The target was the universal stress protein UspA from a Clostridiaceae bacterium, or possibly a single domain of it. Its binding site centred on a β-strand with backbone groups available for pairing, flanked by helices and loops bearing aromatic, aliphatic and charged side chains.

Target sequence: MNTYRSVLVCVTQQKSCERLIKAGAGLKRKDGTLYVIHVTKENWNFVDNHKDGKALEYLYNQAKSHGADLTILNSDKIPETIAQFAQHYEIELIIAGEGPKGSDNLFIKRLSSLLEGTETEIQIIPS

Starting design, an 83-residue minibinder: QSLYAVKLPGGGGMSDKRIEEFAALLLSKSKNAAKDFKNQEKAYKALEKIVKRKGAKEDLKRLRRSYKIIKKEFEKVIKKQAQ

Backbone model:
């Protein structure tokens, strides 16, 4: 059974957040670190009662319930940003969700390419 | 394009140094750090409000500490870009 000292959970959709974070927590060593990252191209709108405030609260609650480090970024270059994070924090395993169409996700293809030849593993969790 | 980070360190004990280094890395690519800082401040205030409302005092301390470090990195880049 593989267990990892550092696990990065990439959350791109609010609804799959809990499932992915639980998977990461289950694959992490007891003394390891769980990271949750959300990178979006869209600027957040936190004006009164906007859905973005509800989404942020949900991410916080899920990360907190698992003792995870939460990082939220805005970037046009999502896979590149995640790869930089993974290299900087020496991530051993990246967990990401799969879209409705399966493996035809440009994000997953690009992220895999950026991490080719490194020790970082990527696991895709089917929806 | 805007780059910003909102960090809430978990129970893993992430060091101030690592937070500083990653913020510097992201900001090395910022074309308009002042605009990016405004976006960063909005995200921080939204998360701070949530954490305060929940009474999570340790999370609030960690959030404020990480933000202070990130803000200093923004200020350095903003000063450079103004020259």
């Amino acid at each position: 059974m593989n267990t990892y000292r550092s696990v990065l959970v990439c959350v791109t959709q609010q609804k799959s957040c809990e499932r992915l974070i639980k998977a990461g927590a289950g694959l992490k060593r007891k003394d390891g670190t769980l990271y949750v990252i959300h990178v979006t191209k869209e600027n957040w709108n936190f004006v009164d009662n906007h859905k973005d405030g509800k989404a942020l609260e949900y991410l916080y609650n899920q990360a907190k319930s698992h003792g995870a480090d939460l990082t939220i970024l805005n970037s046009d270059k999502i896979p590149e940003t995640i790869a930089q994070f993974a290299q900087h924090y020496e991530i051993e395993l990246i967990i990401a969700g799969e879209g409705p169409k399966g493996s035809d996700n440009l994000f997953i293809k690009r992220l895999s390419s950026l991490l080719e030849g490194t020790e970082t593993e990527i696991q895709i969790i089917p929806s | 394009q805007s780059l910003y980070a909102v960090k809430l360190p978990g129970g893993g004990g992430m060091s101030d140094k690592r937070i500083e280094e990653f913020a510097a890395l992201l900001l090395s690519k910022s074309k308009n750090a002042a605009k990016d800082f405004k976006n960063q401040e909005k995200a921080y205030k939204a998360l701070e409000k949530i954490v305060k409302r929940k009474g999570a005092k340790e999370d609030l301390k960690r959030l404020r500490r990480s933000y202070k470090i990130i803000k200093k990195e923004f200020e350095k880049v903003i000063k450079k870009q103004a020259q």

The binder's strand paired with the target at Leu70 and Ile72. Its first helix lay against target Phe85, His88 and Tyr89, while its second and third helices met the target helix carrying Leu56, Glu57, Tyr60 and Lys64. At each step, substitutions were made in the best design so far, the incumbent, and the variant was compared with it. All structures and binding effects came from computation rather than measurement.

## Step 1: Positions 18 and 22

With Arg18Tyr and Phe22Met, binding would probably have been severely compromised. In the binder's first helix, Arg18 had hydrogen-bonded to target His88 and formed a salt bridge with Glu90, while Phe22 had nestled among target Leu73, Gln84, Phe85, His88 and Tyr89. Each replacement retained only target Tyr89, suggesting that lost polar bonds and poorer filling of this aromatic patch could both have contributed.

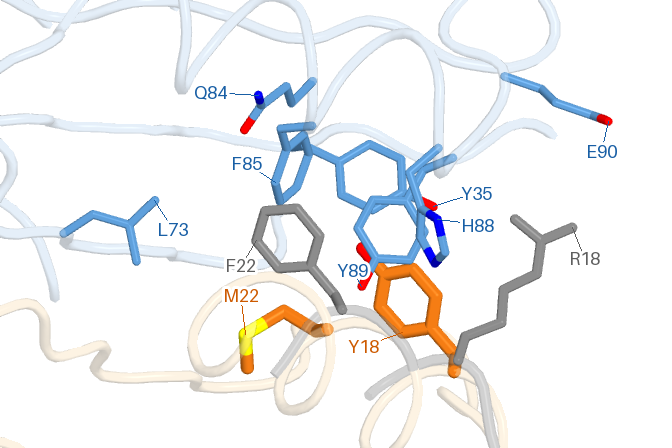
Phe22Met and Arg18Tyr near target Phe85, His88, Tyr89 and Glu90, with old side chains gray, new ones orange and target residues blue. Each close-up shows one of several predicted models, with close polar atoms joined by dashes; the discussion ignores those that don't recur across predictions.

## Step 2: Positions 4, 8, 47 and 59

The predicted outcome of Tyr4Gln, Leu8Tyr, Leu47Trp and Asp59Trp was a large loss of binding, and the variant could not be placed reliably. Binder Tyr4 had rested against target Trp44 and Asn74, and the other three residues had converged on target Tyr60. Surrounding that ring with bulky aromatics may have overcrowded it.

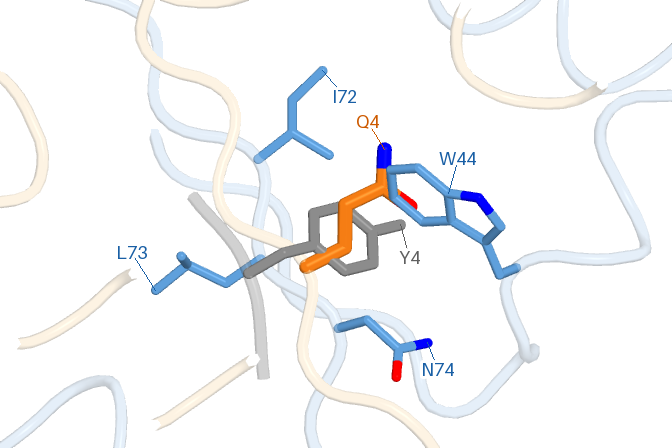
Tyr4Gln beside target Trp44, Ile72, Leu73 and Asn74.

## Step 3: Positions 18 and 47

Bearing Arg18Lys and Leu47Arg, the binder was predicted to bind far less strongly, with no dependable binding geometry. Lysine kept the charge at position 18 but lacked arginine's branched hydrogen-bonding group. In the second helix, arginine put a charge where leucine had covered target Leu56 and Tyr60, plausibly a poor match for that hydrophobic surface.

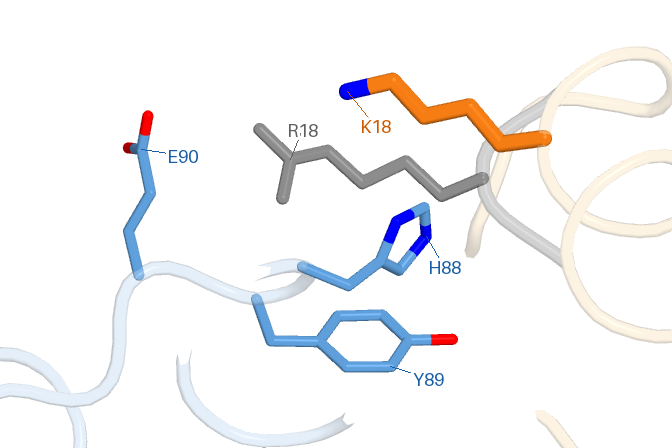
Arg18Lys near target His88, Tyr89 and Glu90.

## Step 4: Positions 22 and 47

Phe22Asn and Leu47Trp would probably have impaired binding greatly. No credible complex emerged, so any explanation rested on the old contacts. A small polar amide seemed ill suited to the patch around target Phe85, and tryptophan may have been too large beside target Leu56 and Tyr60.

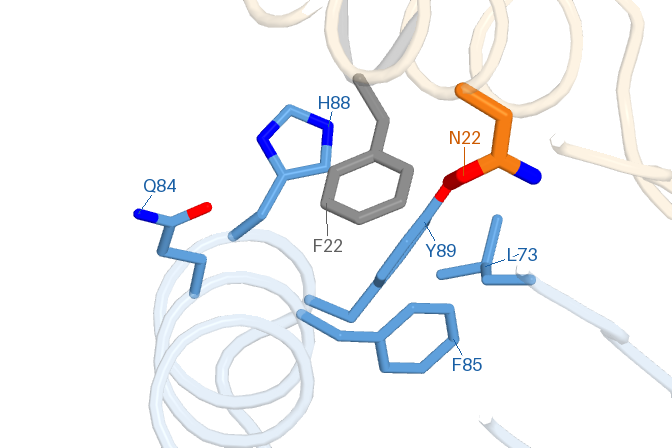
Phe22Asn among target Leu73, Phe85, His88 and Tyr89.

## Step 5: Positions 4 and 51

The computed outcome of Tyr4Glu and Val51Ile was no real change in binding, and neither was kept. Binder Glu4 gave up target Trp44 but gained contact with Leu73 and a backbone hydrogen bond to Asn74. Binder Ile51 met target Tyr60 as valine had. New hydrogen bonds from binder Gly13 to target Tyr35 and Asp69 may have helped offset the missing ring.

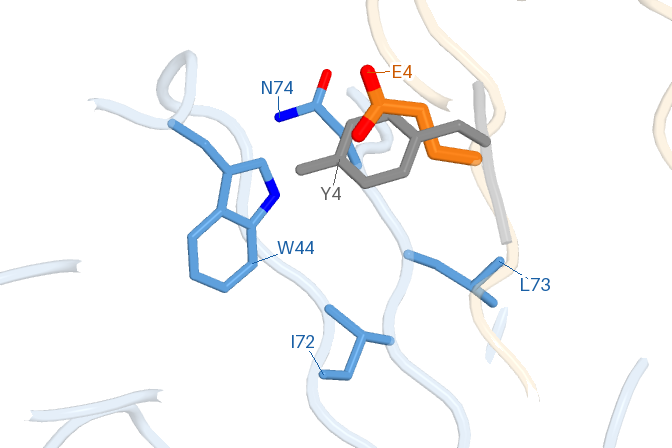
Tyr4Glu with target Trp44, Ile72, Leu73 and Asn74.

## Step 6: Positions 4, 8, 18 and 54

Carrying Tyr4Asp, Leu8Ile, Arg18Glu and Lys54Ala, the binder was expected to bind less strongly. In its strand, Asp4 made no lasting contact, and Ile8 lost both target Tyr60 and the backbone pairing with Leu70. Binder Glu18 and Ala54 could not sustain the salt bridges to target Glu90 and Glu57. The disruption was too widespread to assign to one substitution.

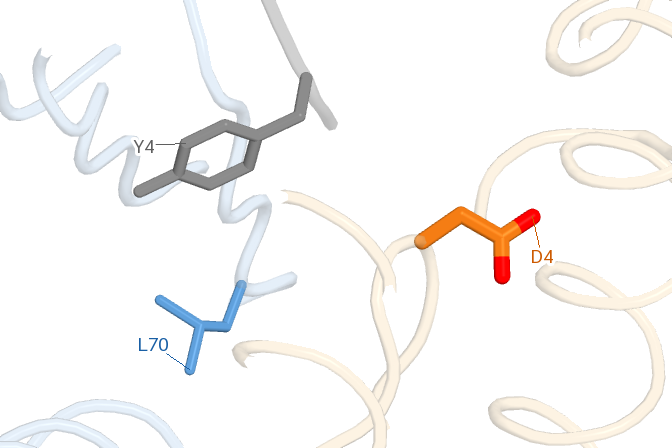
Tyr4Asp and target Leu70, with the old binder superimposed on the new pose.

## Step 7: Positions 8, 18, 22 and 50

With Leu8Glu, Arg18Pro, Phe22Leu and Ile50Met, binding would probably have been much weaker. The binder shifted, and its strand lost backbone bonds to target Leu70 and Ile72, perhaps because glutamate suited the space beside target Tyr60 poorly. Binder Pro18 kept only a backbone bond to target His88, and Leu22 reached only target Phe85 and His88. Methionine preserved the contacts at position 50.

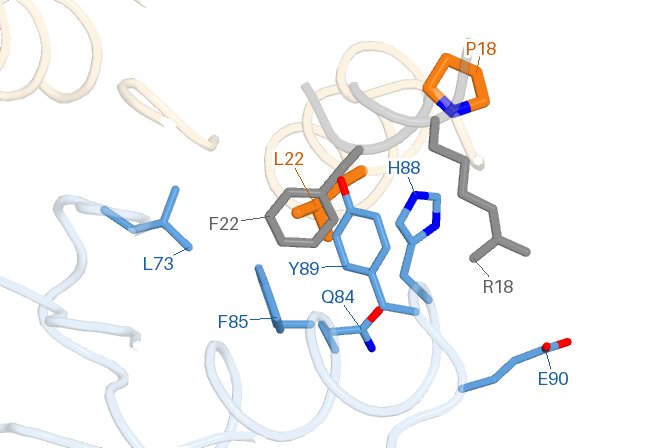
Phe22Leu and Arg18Pro near target Phe85, His88, Tyr89 and Glu90.

## Step 8: Positions 4 and 22

The modelled result of Tyr4His and Phe22Tyr was a loss of binding. Binder His4 retained target Trp44 and Asn74 and added a backbone hydrogen bond to the latter. Binder Tyr22 stayed against the target's aromatic residues but parted from Leu73 and Gln84, hinting that its added hydroxyl was awkward to accommodate.

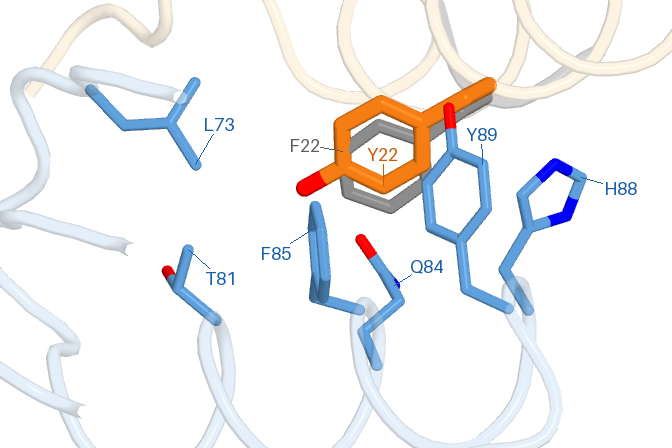
Phe22Tyr among target Leu73, Thr81, Gln84, Phe85, His88 and Tyr89.

## Step 9: Positions 12 and 59

Bearing Gly12Ile and Asp59Trp, the binder had a far lower predicted affinity. Isoleucine found no stable partner from the loop. In the third helix, Asp59 had hydrogen-bonded to target Tyr60 and paired with the charge of Lys64, whereas tryptophan merely leaned on that lysine. Binder Met14 also left target Tyr35 and Asp69, so both regions may have suffered.

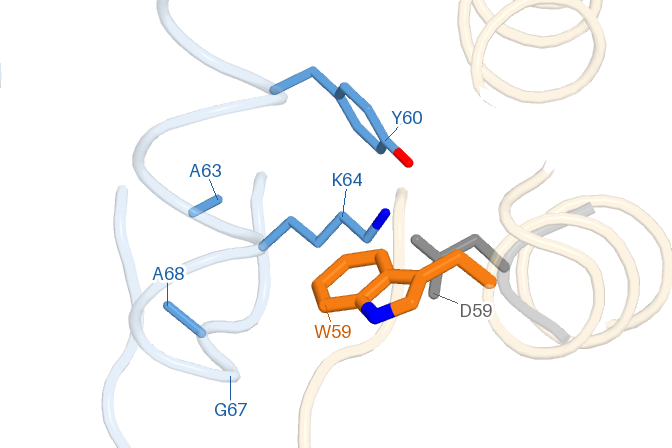
Asp59Trp beside target Tyr60, Ala63 and Lys64.

## Step 10: Positions 2 and 25

Ser2Asn and Leu25Pro would probably have compromised binding. Position 2 only grazed the target before and after, while proline abolished the contact of position 25 with target Gln84. Lacking a backbone amide hydrogen, proline may have distorted the first helix, where Arg18 also lost target Tyr89 and Glu90.

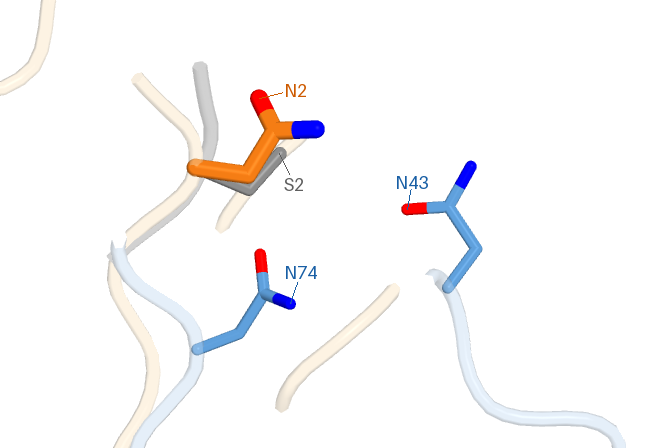
Ser2Asn near target Asn43 and Asn74.

## Step 11: Positions 10, 11, 54 and 56

The predicted outcome of Gly10Tyr, Gly11Leu, Lys54Thr and Ala56Glu was weaker binding. In the binder's loops, Tyr10 gained contact with target Ala68 and Glu56 formed a salt bridge with target Lys64, while Leu11 found no partner. These additions were perhaps outweighed by reduced loop flexibility, or by the short Thr54 failing to reach target Glu57 and Asn61.

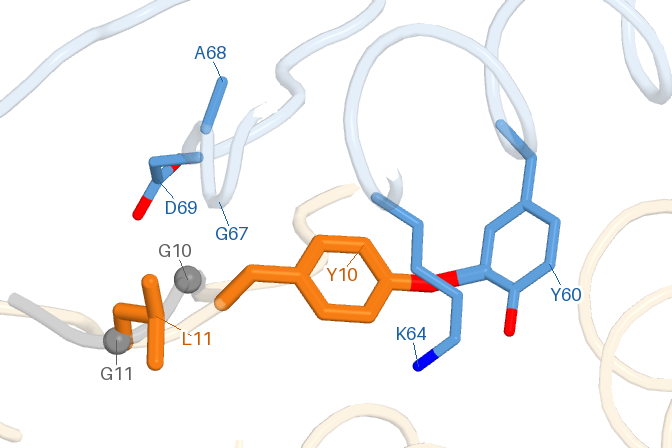
Gly10Tyr and Gly11Leu beside target Gly67, Ala68 and Asp69.

## Step 12: Positions 8, 18, 46 and 56

With Leu8Gln, Arg18Glu, Ala46Ser and Ala56Gly, the binder was computed to bind much less strongly. Its Gln8 lost target Tyr60 and the backbone bond to Leu70, and its Ser46 left target Phe46, suggesting that polar groups suited these sites poorly. Charge reversal at position 18 removed the salt bridge to target Glu90. Position 56 had made only marginal contact.

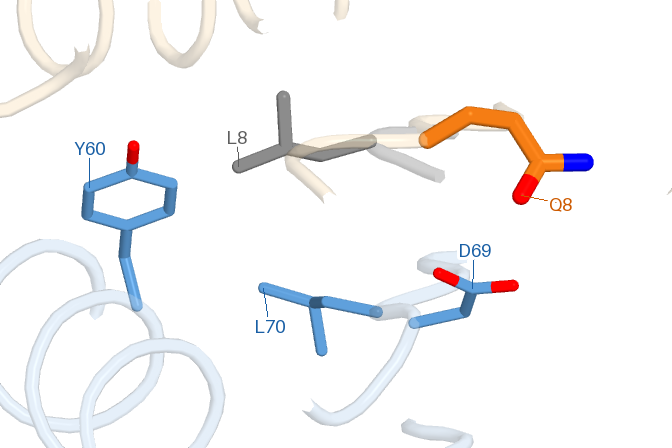
Leu8Gln with target Tyr60, Asp69 and Leu70.

## Step 13: Positions 22 and 59

Phe22Val and Asp59Glu would probably have weakened binding severely, and the placement of the binder became uncertain. Valine was presumably too small to span the patch from target Leu73 to Tyr89. Glutamate preserved the charge, but its extra length may have misaligned it between target Tyr60 and Lys64.

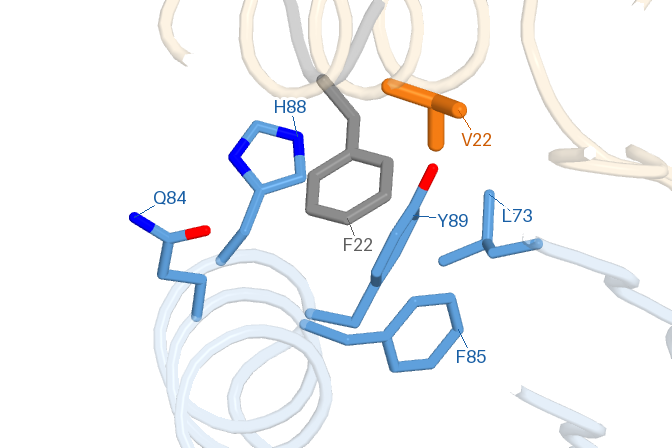
Phe22Val near target Leu73, Phe85, His88 and Tyr89, with the variant superimposed on the earlier design's pose.

## Step 14: Positions 6 and 54

The expected outcome of Val6Tyr and Lys54Gln was essentially unchanged binding, leaving the starting design as the incumbent. Binder Tyr6 lost the backbone bond to target Ile72, but binder Ala5 took it up. Glutamine at position 54 forfeited the salt bridge yet hydrogen-bonded to target Glu57 and Asn61 and stayed against Tyr60, suggesting that a long polar side chain could suffice without a charge.

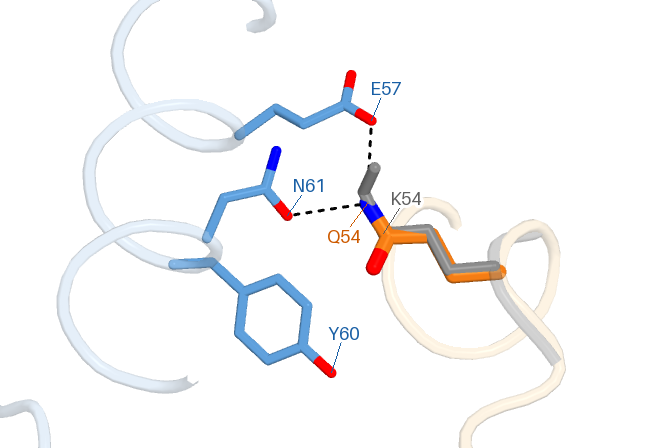
Lys54Gln beside target Glu57, Tyr60 and Asn61.

## Step 15: Positions 4 and 5

Bearing Tyr4Phe and Ala5Ile, the binder was predicted to bind more strongly, and it became the incumbent. Its Phe4 kept target Trp44 and Asn74, added Phe46, Ile72 and Leu73, and formed a backbone hydrogen bond with Asn74. Removing the hydroxyl plausibly let the ring settle into this largely hydrophobic pocket. Binder Ile5 also pressed against target Leu73, and binder Ser2 hydrogen-bonded to target Asn43. Neither substitution could be credited alone.

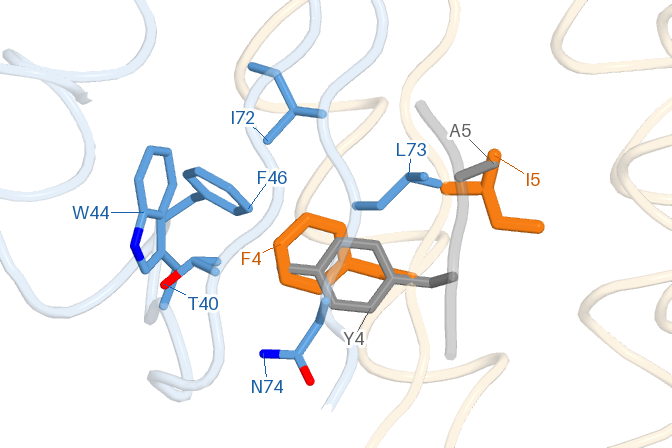
Tyr4Phe and Ala5Ile among target Trp44, Phe46, Ile72, Leu73 and Asn74.

## Step 16: Positions 53 and 59

Made in the new incumbent, Arg53Asp and Asp59Ala would probably have compromised binding heavily, and no trustworthy complex was obtained. The first placed a negative charge opposite target Glu57, formerly a salt-bridge partner. The second removed the carboxylate that had engaged target Tyr60 and Lys64. Together they presumably spoiled the charge complementarity along this target helix.

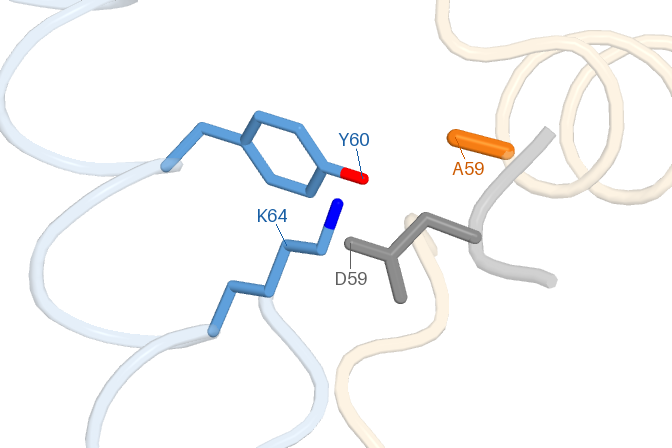
Asp59Ala near target Tyr60 and Lys64.

## Step 17: Positions 1, 4, 29 and 59

The computed outcome of Gln1Asn, Phe4Val, Lys29Arg and Asp59Glu was a loss of binding. Valine only skimmed the pocket that phenylalanine had occupied, and binder Asn1 largely withdrew from target Asn74 and Asp76. Binder Glu59 kept the salt bridge to target Lys64 but lost Tyr60, suggesting that length mattered as well as charge. Arginine at position 29 preserved a hydrogen bond to target Gln84.

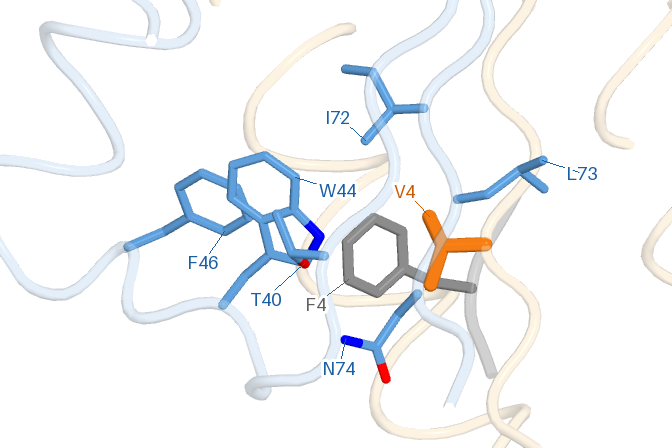
Phe4Val among target Trp44, Phe46, Ile72, Leu73 and Asn74.

## Step 18: Positions 14, 19, 22 and 40

Carrying Met14Pro, Ile19Val, Phe22Trp and Gln40Phe, the binder was modelled as binding more strongly, and all four were carried forward. Its Trp22 retained target Leu73, Phe85, His88 and Tyr89, exchanged Gln84 for Thr71, and added a backbone hydrogen bond to His88. In the loop, Pro14 kept target Tyr35 and Tyr89 and added Asp69. Position 19 remained peripheral, and position 40 made no persistent contact.

The broader ring and a stiffer loop were plausible contributors, though neither was tested separately. The gain came although binder Arg18 lost its salt bridge to target Glu90, implying that this pairing was dispensable.

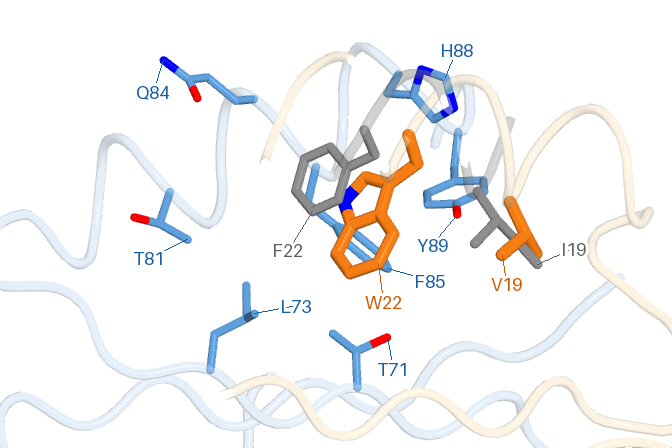
Phe22Trp and Ile19Val near target Thr71, Leu73, Phe85, His88 and Tyr89.

## Step 19: Positions 5 and 12

With Ile5Ser and Gly12Gln, binding would probably have been reduced, so the incumbent stood. Binder Gln12 lost glycine's backbone hydrogen bond to target Thr33. Position 5 made only light contact either way, so its own contacts explained little. However, binder Ser2 lost its bonds to target Asn43 and Asn74, possibly because serine supported the strand less well than β-branched isoleucine.

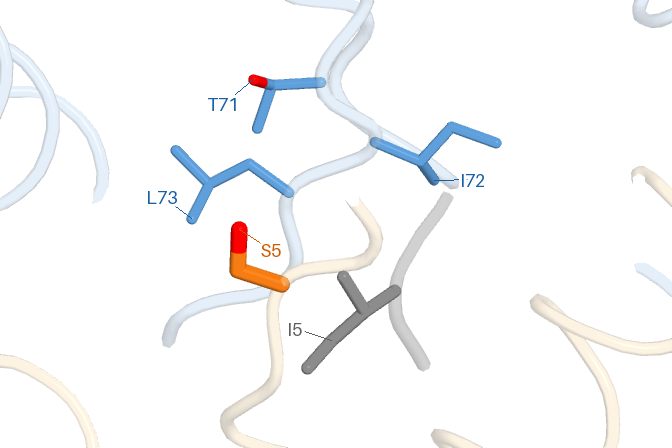
Ile5Ser beside target Thr71, Ile72 and Leu73.

## The final design and the target's preferences

The best design was that of step 18, combining Tyr4Phe, Ala5Ile, Met14Pro, Ile19Val, Phe22Trp and Gln40Phe. It was predicted to bind far better than the starting design, and its interface was modelled with confidence.

Final sequence: QSLFIVKLPGGGGPSDKRVEEWAALLLSKSKNAAKDFKNFEKAYKALEKIVKRKGAKEDLKRLRRSYKIIKKEFEKVIKKQAQ

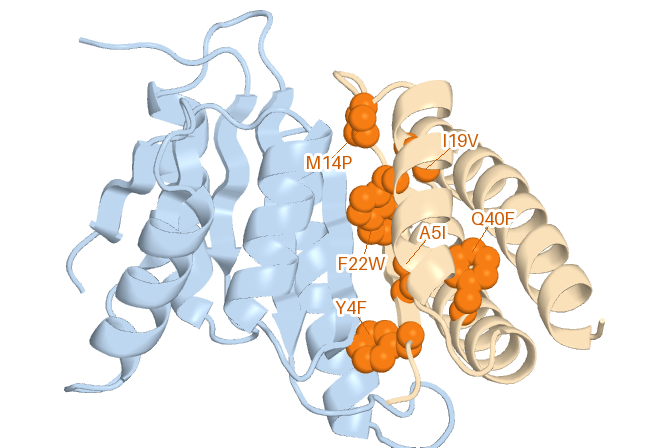
The final complex, with the target pale blue, the binder pale orange and side chains that differ from the start as orange spheres.

The predictions favored a binder strand paired with target Leu70 and Ile72, supported by two aromatic anchors. These were phenylalanine at position 4, in the pocket lined by target Trp44 and Phe46, and tryptophan at position 22, against target Phe85, His88 and Tyr89. Isoleucine at position 5 and proline at 14 accompanied these gains. Around target Tyr60, the favored binder retained aliphatic side chains at positions 8, 47, 50 and 51. Its polar rim comprised Arg18 facing target His88, Arg53 and a lysine or glutamine at 54 facing target Glu57, and Asp59 bridging target Tyr60 and Lys64.

Because substitutions always came in groups, the features to avoid could only be inferred. The predictions disfavored designs with smaller side chains or tyrosine at position 22, polar or bulky replacements for Leu8 and Leu47, proline in the first helix, substitutions of the loop glycines at 10 to 12, or any of the replacements tried for Arg18 and Asp59.